# Mutating a minibinder against a DUF2249 protein

The target was a DUF2249 domain-containing protein, or possibly one domain of it: MSGVERSSVVAGVKGEPAEGGQRVLDIRGVSPAERHPRIFGTFTNLEFGESFVLVNDHDPKPLFYQLQAEYTGQFSWEYLEQGPKTWRVRIGKQGSAVDRTPLHTIP

The starting design was a 67-residue helical minibinder: SMSVREVAERLGERPLMMLALMMKLEKTPADQREFVKNFLKDQADPPLPVEDAYNAGREVIAELEAQ

Here is the predicted structure of the unmutated complex.
């Protein structure tokens, strides 16, 4: 076996392969009660500068306000597709307006 | 139509407060109704009519602004 596993018929792919570490979280098959835990878990596990694409069957704007309340200035939000059937939003982790460099190291 | 109390019983007091606070951030009544529609899709309980939830959220906003 040569170990090449790039077959398009492989089941269980949770998201599209993406250049730059882009991941996809499709919540259309996730129960309403599990959606927020899954989304917030994915977000909090991101490294600085990483992002994922949320795929939903309706506008996830309530999530935007929840992120704004809990992670003010620490996330990015970019609509990639705005319905009517499929909504895609790139959600990224970014530093606050304050540089992540420790203040005691700045002259 | 449902009163604020009836909506709070069906939706939950915390979800209704969250709905109202988030609705305040929308610019127009049409945007607020669309927001309510999307908010309700993420609730686990049986869906409320959008207009009843919208009106209850508007009443909570008015109460908050009167304080």
């Amino acid at each position: 076996m040569s170990g090449v596993e790039r077959s398009s018929v492989v089941a269980g792919v949770k998201g599209e392969p993406a250049e730059g570490g882009q991941r996809v979280l499709d919540i259309r098959g996730v129960s309403p009660a599990e959606r927020h835990p899954r989304i917030f878990g994915t977000f909090t596990n991101l490294e600085f500068g990483e992002s994922f694409v949320l795929v939903n069957d309706h506008d996830p704007k309530p999530l935007f306000y929840q992120l704004q309340a809990e992670y003010t200035g620490q996330f990015s939000w970019e609509y990639l597709e705005q319905g009517p059937k499929t909504w895609r939003v790139r959600i990224g982790k970014q530093g606050s307006a304050v540089d992540r460099t420790p203040l005691h190291t700045i002259p | 139509s449902m009163s604020v109390r009836e909506v709070a019983e069906r939706l939950g007091e915390r979800p209704l407060m969250m709905l109202a606070l988030m609705m305040k951030l929308e610019k127009t009544p049409a945007d607020q109704r669309e927001f309510v529609k999307n908010f309700l899709k993420d609730q686990a309980d049986p869906p409320l009519p959008v207009e009843d939830a919208y009106n209850a959220g508007r009443e909570v906003i008015a109460e908050l602004e009167a304080q």

All structures and binding effects described here were predicted, and none was measured experimentally.

The binder's second and third helices lay against the target. Its M22, L25 and F35 gathered around target Y65, while F35, N38 and F39 covered target P62. Salt bridges flanked this largely nonpolar patch, one from binder E26 to target K61 and another from binder D42 to target R35. Binder N38, K41 and D42 also met target H58. Each candidate below carried binder mutations and was compared with its parent, the best design up to that point.

1. M22→G and D42→T changed a methionine resting on target Y65 and Q66 and an aspartate bonded to target R35 and H58. The modelled interaction became far weaker, and the parent stayed. No reliable pose emerged. Lost packing, lost charge or a helix loosened by glycine could each have contributed.

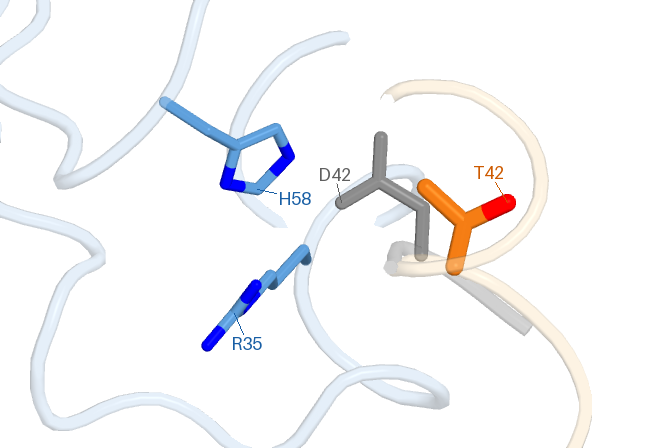
D42→T overlaid on the parent's pose near target R35 and H58, with the old side chain gray, the new one orange and target residues blue. Only one of the repeated predictions is pictured each time, with dashes for its possible hydrogen bonds; the text counts only contacts that most of the models share.

2. E26→F replaced the loop glutamate that paired with target K61 and hydrogen-bonded to Y65, while F39→Y added a hydroxyl to a ring on target P62. Together they were predicted to weaken binding greatly. The binder's placement became uncertain, perhaps because phenylalanine cannot make either polar bond, although the mutations were not tested separately.

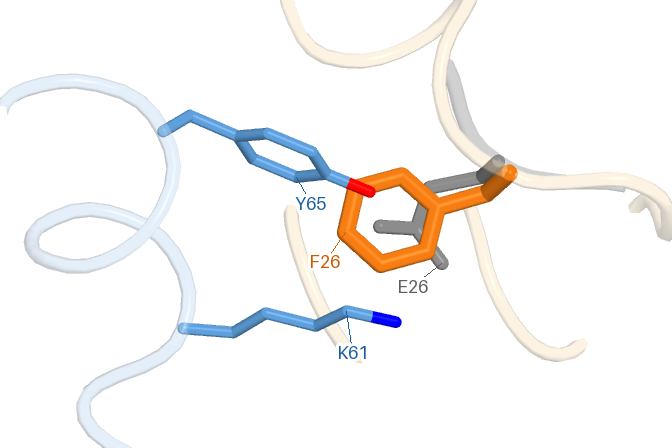
E26→F overlaid on the parent's pose, beside target K61 and Y65.

3. F35→D put a small acid where a ring had touched target K61, P62 and Y65. The modelled interaction got stronger, and this candidate became the parent. D35 only grazed those residues, but binder M22, D42 and D45 gained packing on target P62, R35 and P32, respectively. Removing the ring may have let the binder settle differently.

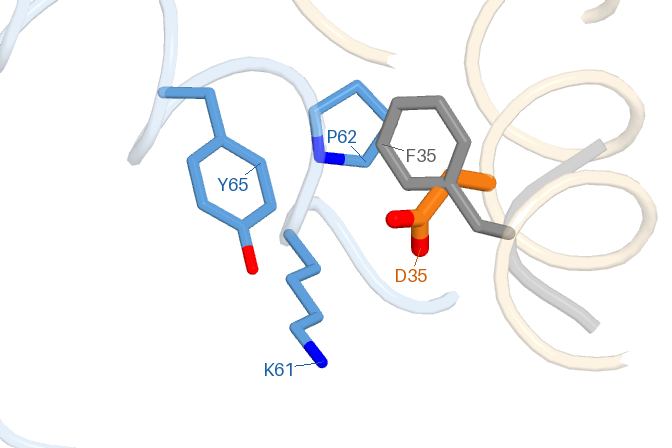
F35→D beside target K61, P62 and Y65.

4. Q43→Y enlarged a third-helix residue that just brushed target P32 and A33. Predicted binding weakened sharply, so the mutation was dropped. The complex could not be placed with confidence, and the contacts did not explain why tyrosine fared poorly in this parent.

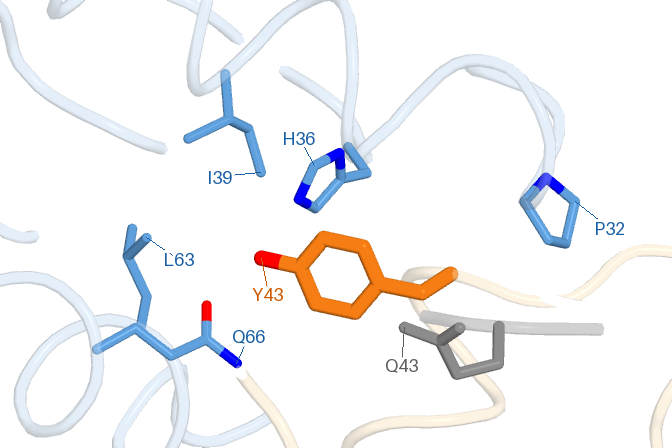
Q43→Y among target P32, H36, L63 and Q66.

5. N38→T and D42→I altered an asparagine lying against target H58, D59 and P62 and the aspartate holding target R35 and H58. The modelled interaction was much weaker, with no dependable pose. Isoleucine cannot form a salt bridge, and both replacements branch close to the backbone, which may have destabilized the third helix.

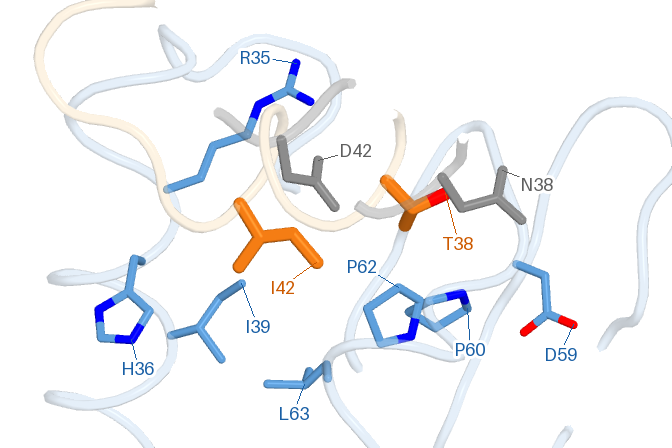
N38→T and D42→I near target R35, H36, D59 and P62.

6. L25→K placed a positive charge in the second helix, where leucine had leaned on target Y65. This was predicted to weaken binding severely, and leucine stayed. With no trustworthy arrangement of the chains, it was unclear why this parent tolerated the lysine so badly.

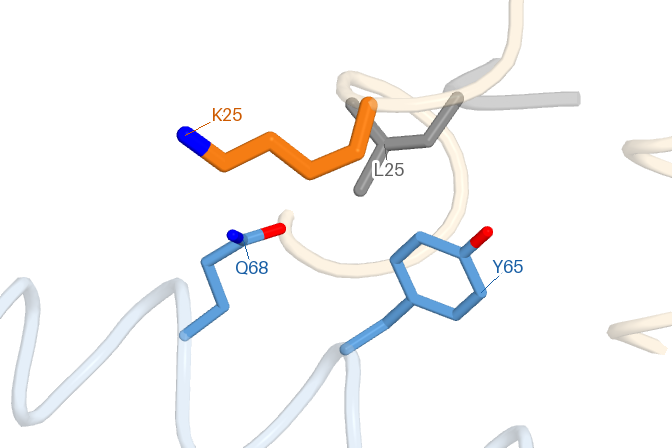
L25→K beside target Y65 and Q68.

7. R14→K and P15→N changed second-helix residues that had no consistent target contact. The modelled interaction got far weaker, and the binder had no well-defined position. Interface contacts offered no explanation, though an effect on the binder's own fold was possible.

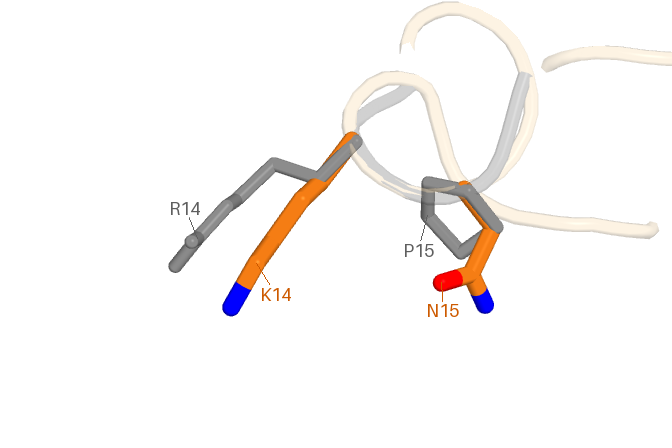
R14→K and P15→N overlaid on the parent's pose, with no target residue nearby.

8. D31→E lengthened a third-helix acid that also lacked a steady partner on the target. A large loss of predicted binding followed, again without a reliable pose. The contacts did not account for so big an effect from one added carbon.

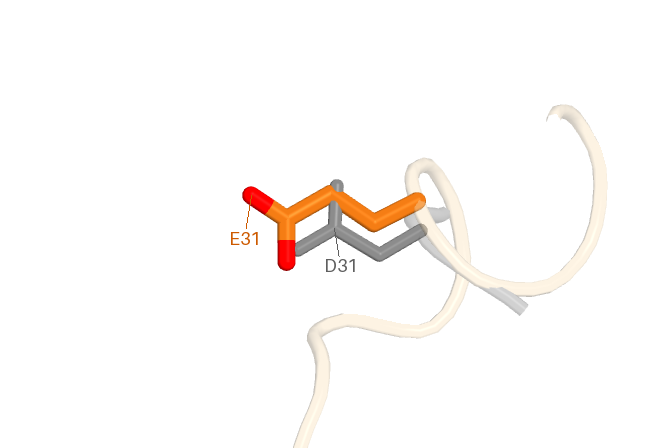
D31→E overlaid on the parent's pose, with no target residue close enough to draw.

9. D35→M offered a long, nonpolar side chain where aspartate had scarcely reached target K61, P62 and Y65. The modelled interaction weakened, so D35 remained. Methionine packed against all three, but binder D42 and D45 lost their packing on target R35 and P32. The local gain may have cost a better fit farther along the interface.

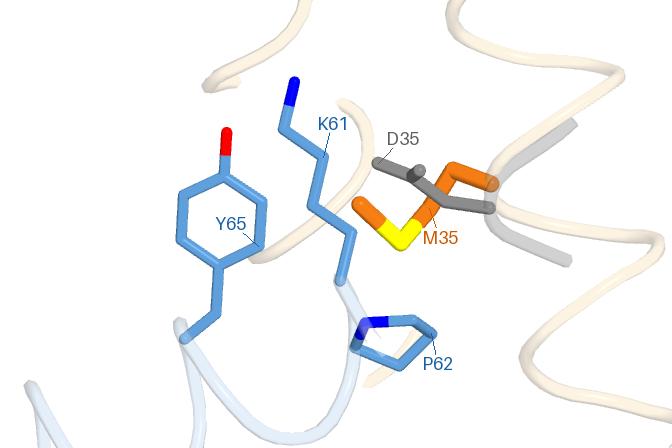
D35→M beside target K61, P62 and Y65.

10. K41→A trimmed a third-helix lysine lying against target H58. It was predicted to weaken binding and was not kept. Alanine still touched H58, but binder E26 lost its hydrogen bond and packing with target Y65, suggesting that the shorter side chain shifted how the binder sat.

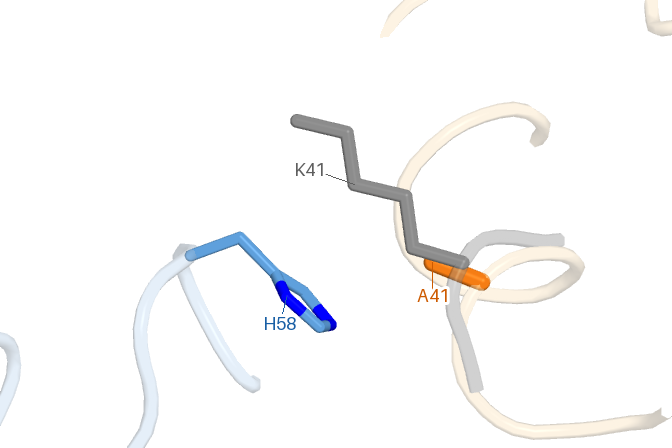
K41→A beside target H58.

11. L25→K and D35→L replaced the leucine on target Y65 and the aspartate skimming target K61, P62 and Y65. The pair was predicted to strengthen binding and was carried forward. K25 still lay on Y65, L35 packed against all three residues, and binder M22 reached target Q66, although binder D42 and D45 lost packing as in candidate 9. Since L25→K alone had fared badly, its effect apparently depended on the residue at binder position 35.

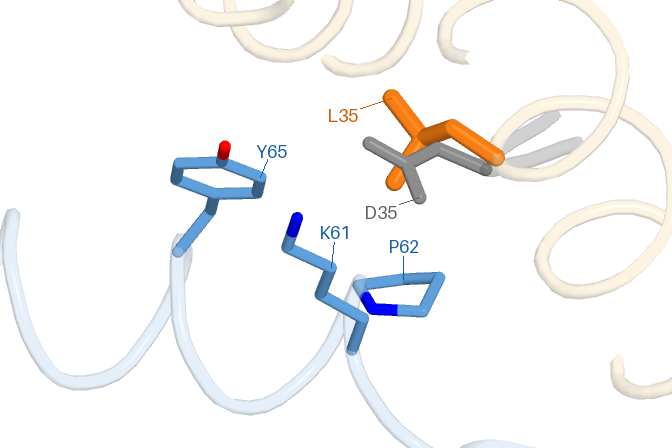
D35→L beside target K61, P62 and Y65.

12. K25→L restored leucine where lysine lay on target Y65, and Q43→H replaced a glutamine that hardly touched target P32. The modelled interaction got weaker, leaving the parent in place. L25 kept the packing on Y65, while H43 only brushed target P32 and Q66. Either mutation could have been responsible.

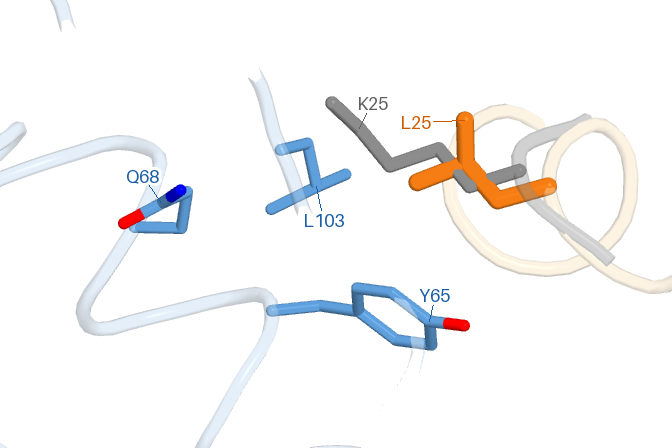
K25→L near target Y65, Q68 and L103.

13. E26→D shortened the acid that formed a salt bridge with target K61 and a hydrogen bond with Y65. Predicted binding weakened, and glutamate was retained. Both bonds survived, and binder K25 even gained a hydrogen bond to target Q68. The contacts did not explain the loss, though the shorter reach may have strained the geometry.

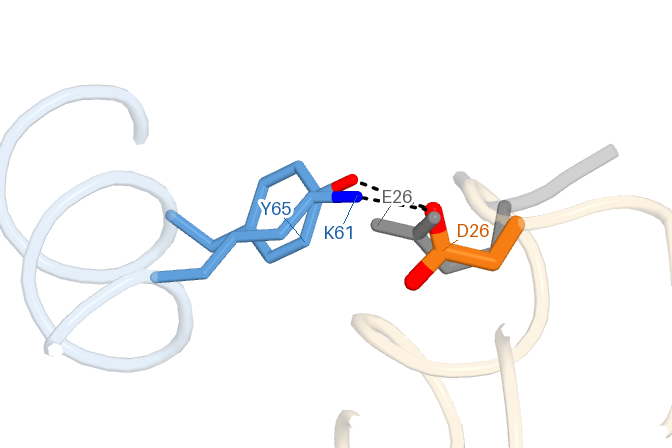
E26→D beside target K61 and Y65.

14. F39→W enlarged the ring resting on target P62. The modelled interaction was essentially unchanged, so the parent stayed. Tryptophan still covered P62, while binder K25 gained a hydrogen bond to target Q68 and binder M22 lost its packing on target Q66. Proline often sits well against aromatic rings, and either ring seemed adequate here.

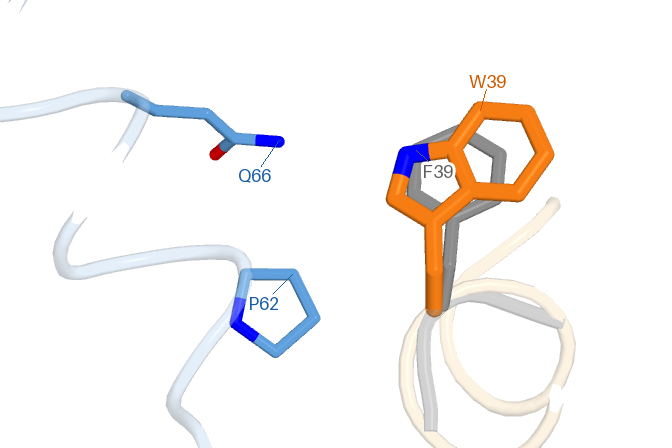
F39→W beside target P62 and Q66.

15. K41→P and D42→E changed neighbours that both engaged target R35 and H58, the lysine through a backbone hydrogen bond and packing, the aspartate through a salt bridge and a hydrogen bond. Binding was predicted to weaken drastically, and no credible pose remained. Proline may have disrupted the helix, or the longer acid may have overshot its partners.

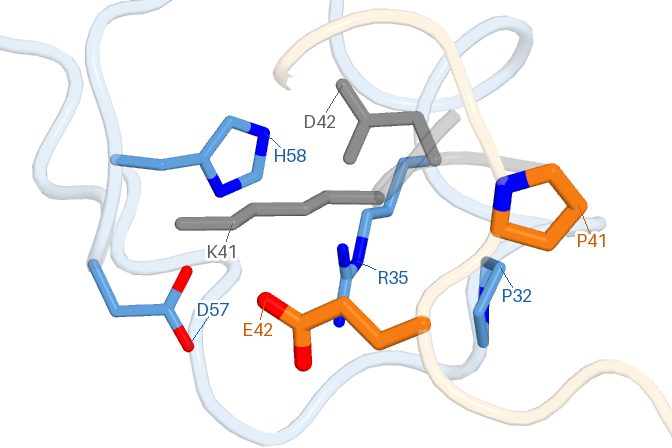
K41→P and D42→E overlaid on the parent's pose, near target P32, R35, D57 and H58.

16. L35→V shortened the side chain nestled against target K61, P62 and Y65. The modelled interaction became weaker, and leucine stayed. Valine still met P62 and Y65 but no longer K61. Its shorter reach or lower preference for helices may have mattered.

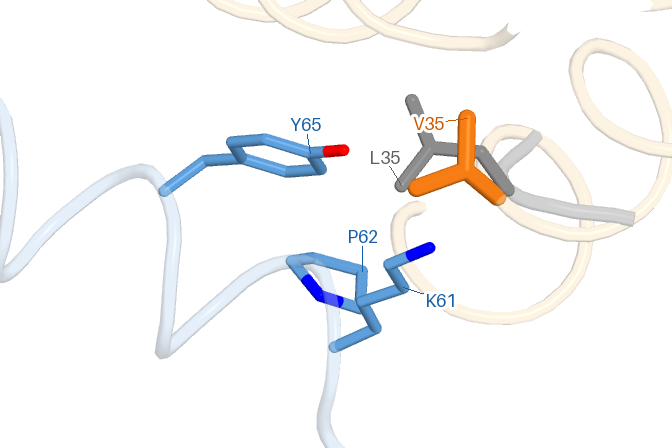
L35→V beside target K61, P62 and Y65.

17. Q43→Y replaced the glutamine grazing target P32, and V60→I changed a fourth-helix residue with no lasting target contact. The modelled interaction got stronger, and both were kept. Y43 packed against target H36 and Q66 and hydrogen-bonded to Q66, binder K25 gained a hydrogen bond to target Q68, and I60 stayed off the interface. The tyrosine's contacts plausibly helped, but candidate 4 suggested that it needed support from K25, L35 or I60.

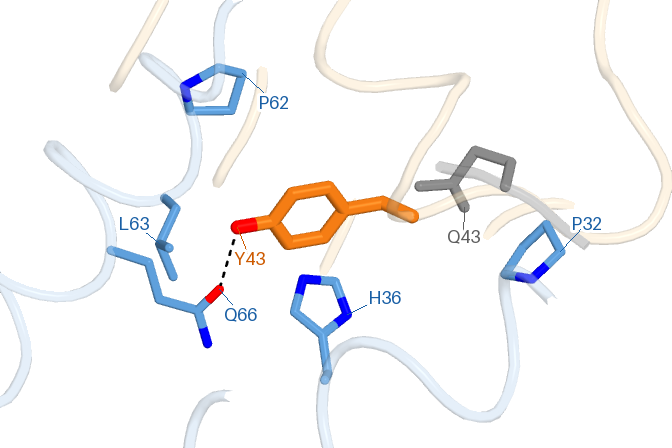
Q43→Y among target P32, H36, P62, L63 and Q66.

Candidate 17 was the best design overall, with far stronger predicted binding than the start. It differed from the starting design by L25→K, F35→L, Q43→Y and V60→I.

Its sequence was: SMSVREVAERLGERPLMMLALMMKKEKTPADQRELVKNFLKDYADPPLPVEDAYNAGREIIAELEAQ

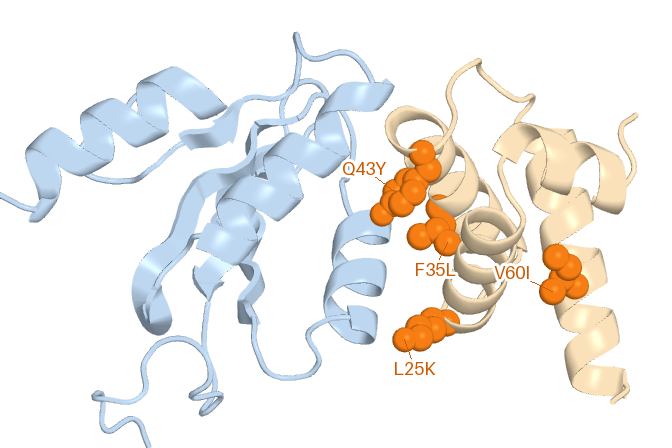
The final complex, with the target pale blue, the binder pale orange and the side chains that differ from the start as orange spheres.

On this target, the predictions favored nonpolar cover over P62 and Y65. The binder supplied it with methionine at 22, leucine at 35 and an aromatic ring at 39, where phenylalanine and tryptophan served about equally. More contact was not always better at position 35, since aspartate outperformed phenylalanine and methionine while L25 was present. Alongside L35, lysine suited position 25, lying on target Y65 and hydrogen-bonding to Q68. Binder M18 and Y43 extended the final interface over target Q66, with Y43 also reaching H36.

Around that patch, the favored designs kept glutamate at 26 for target K61 and Y65, aspartate at 42 for target R35 and H58, and N38 and K41 against target H58. The predictions argued against shortening E26, L35 or K41, and against combinations that removed either acid or put glycine or proline into the contacting helices. They also counselled care away from the interface, at binder positions 14, 15 and 31. K25 and Y43 were each favored only in combination, so neither should be assumed to transfer alone to another design.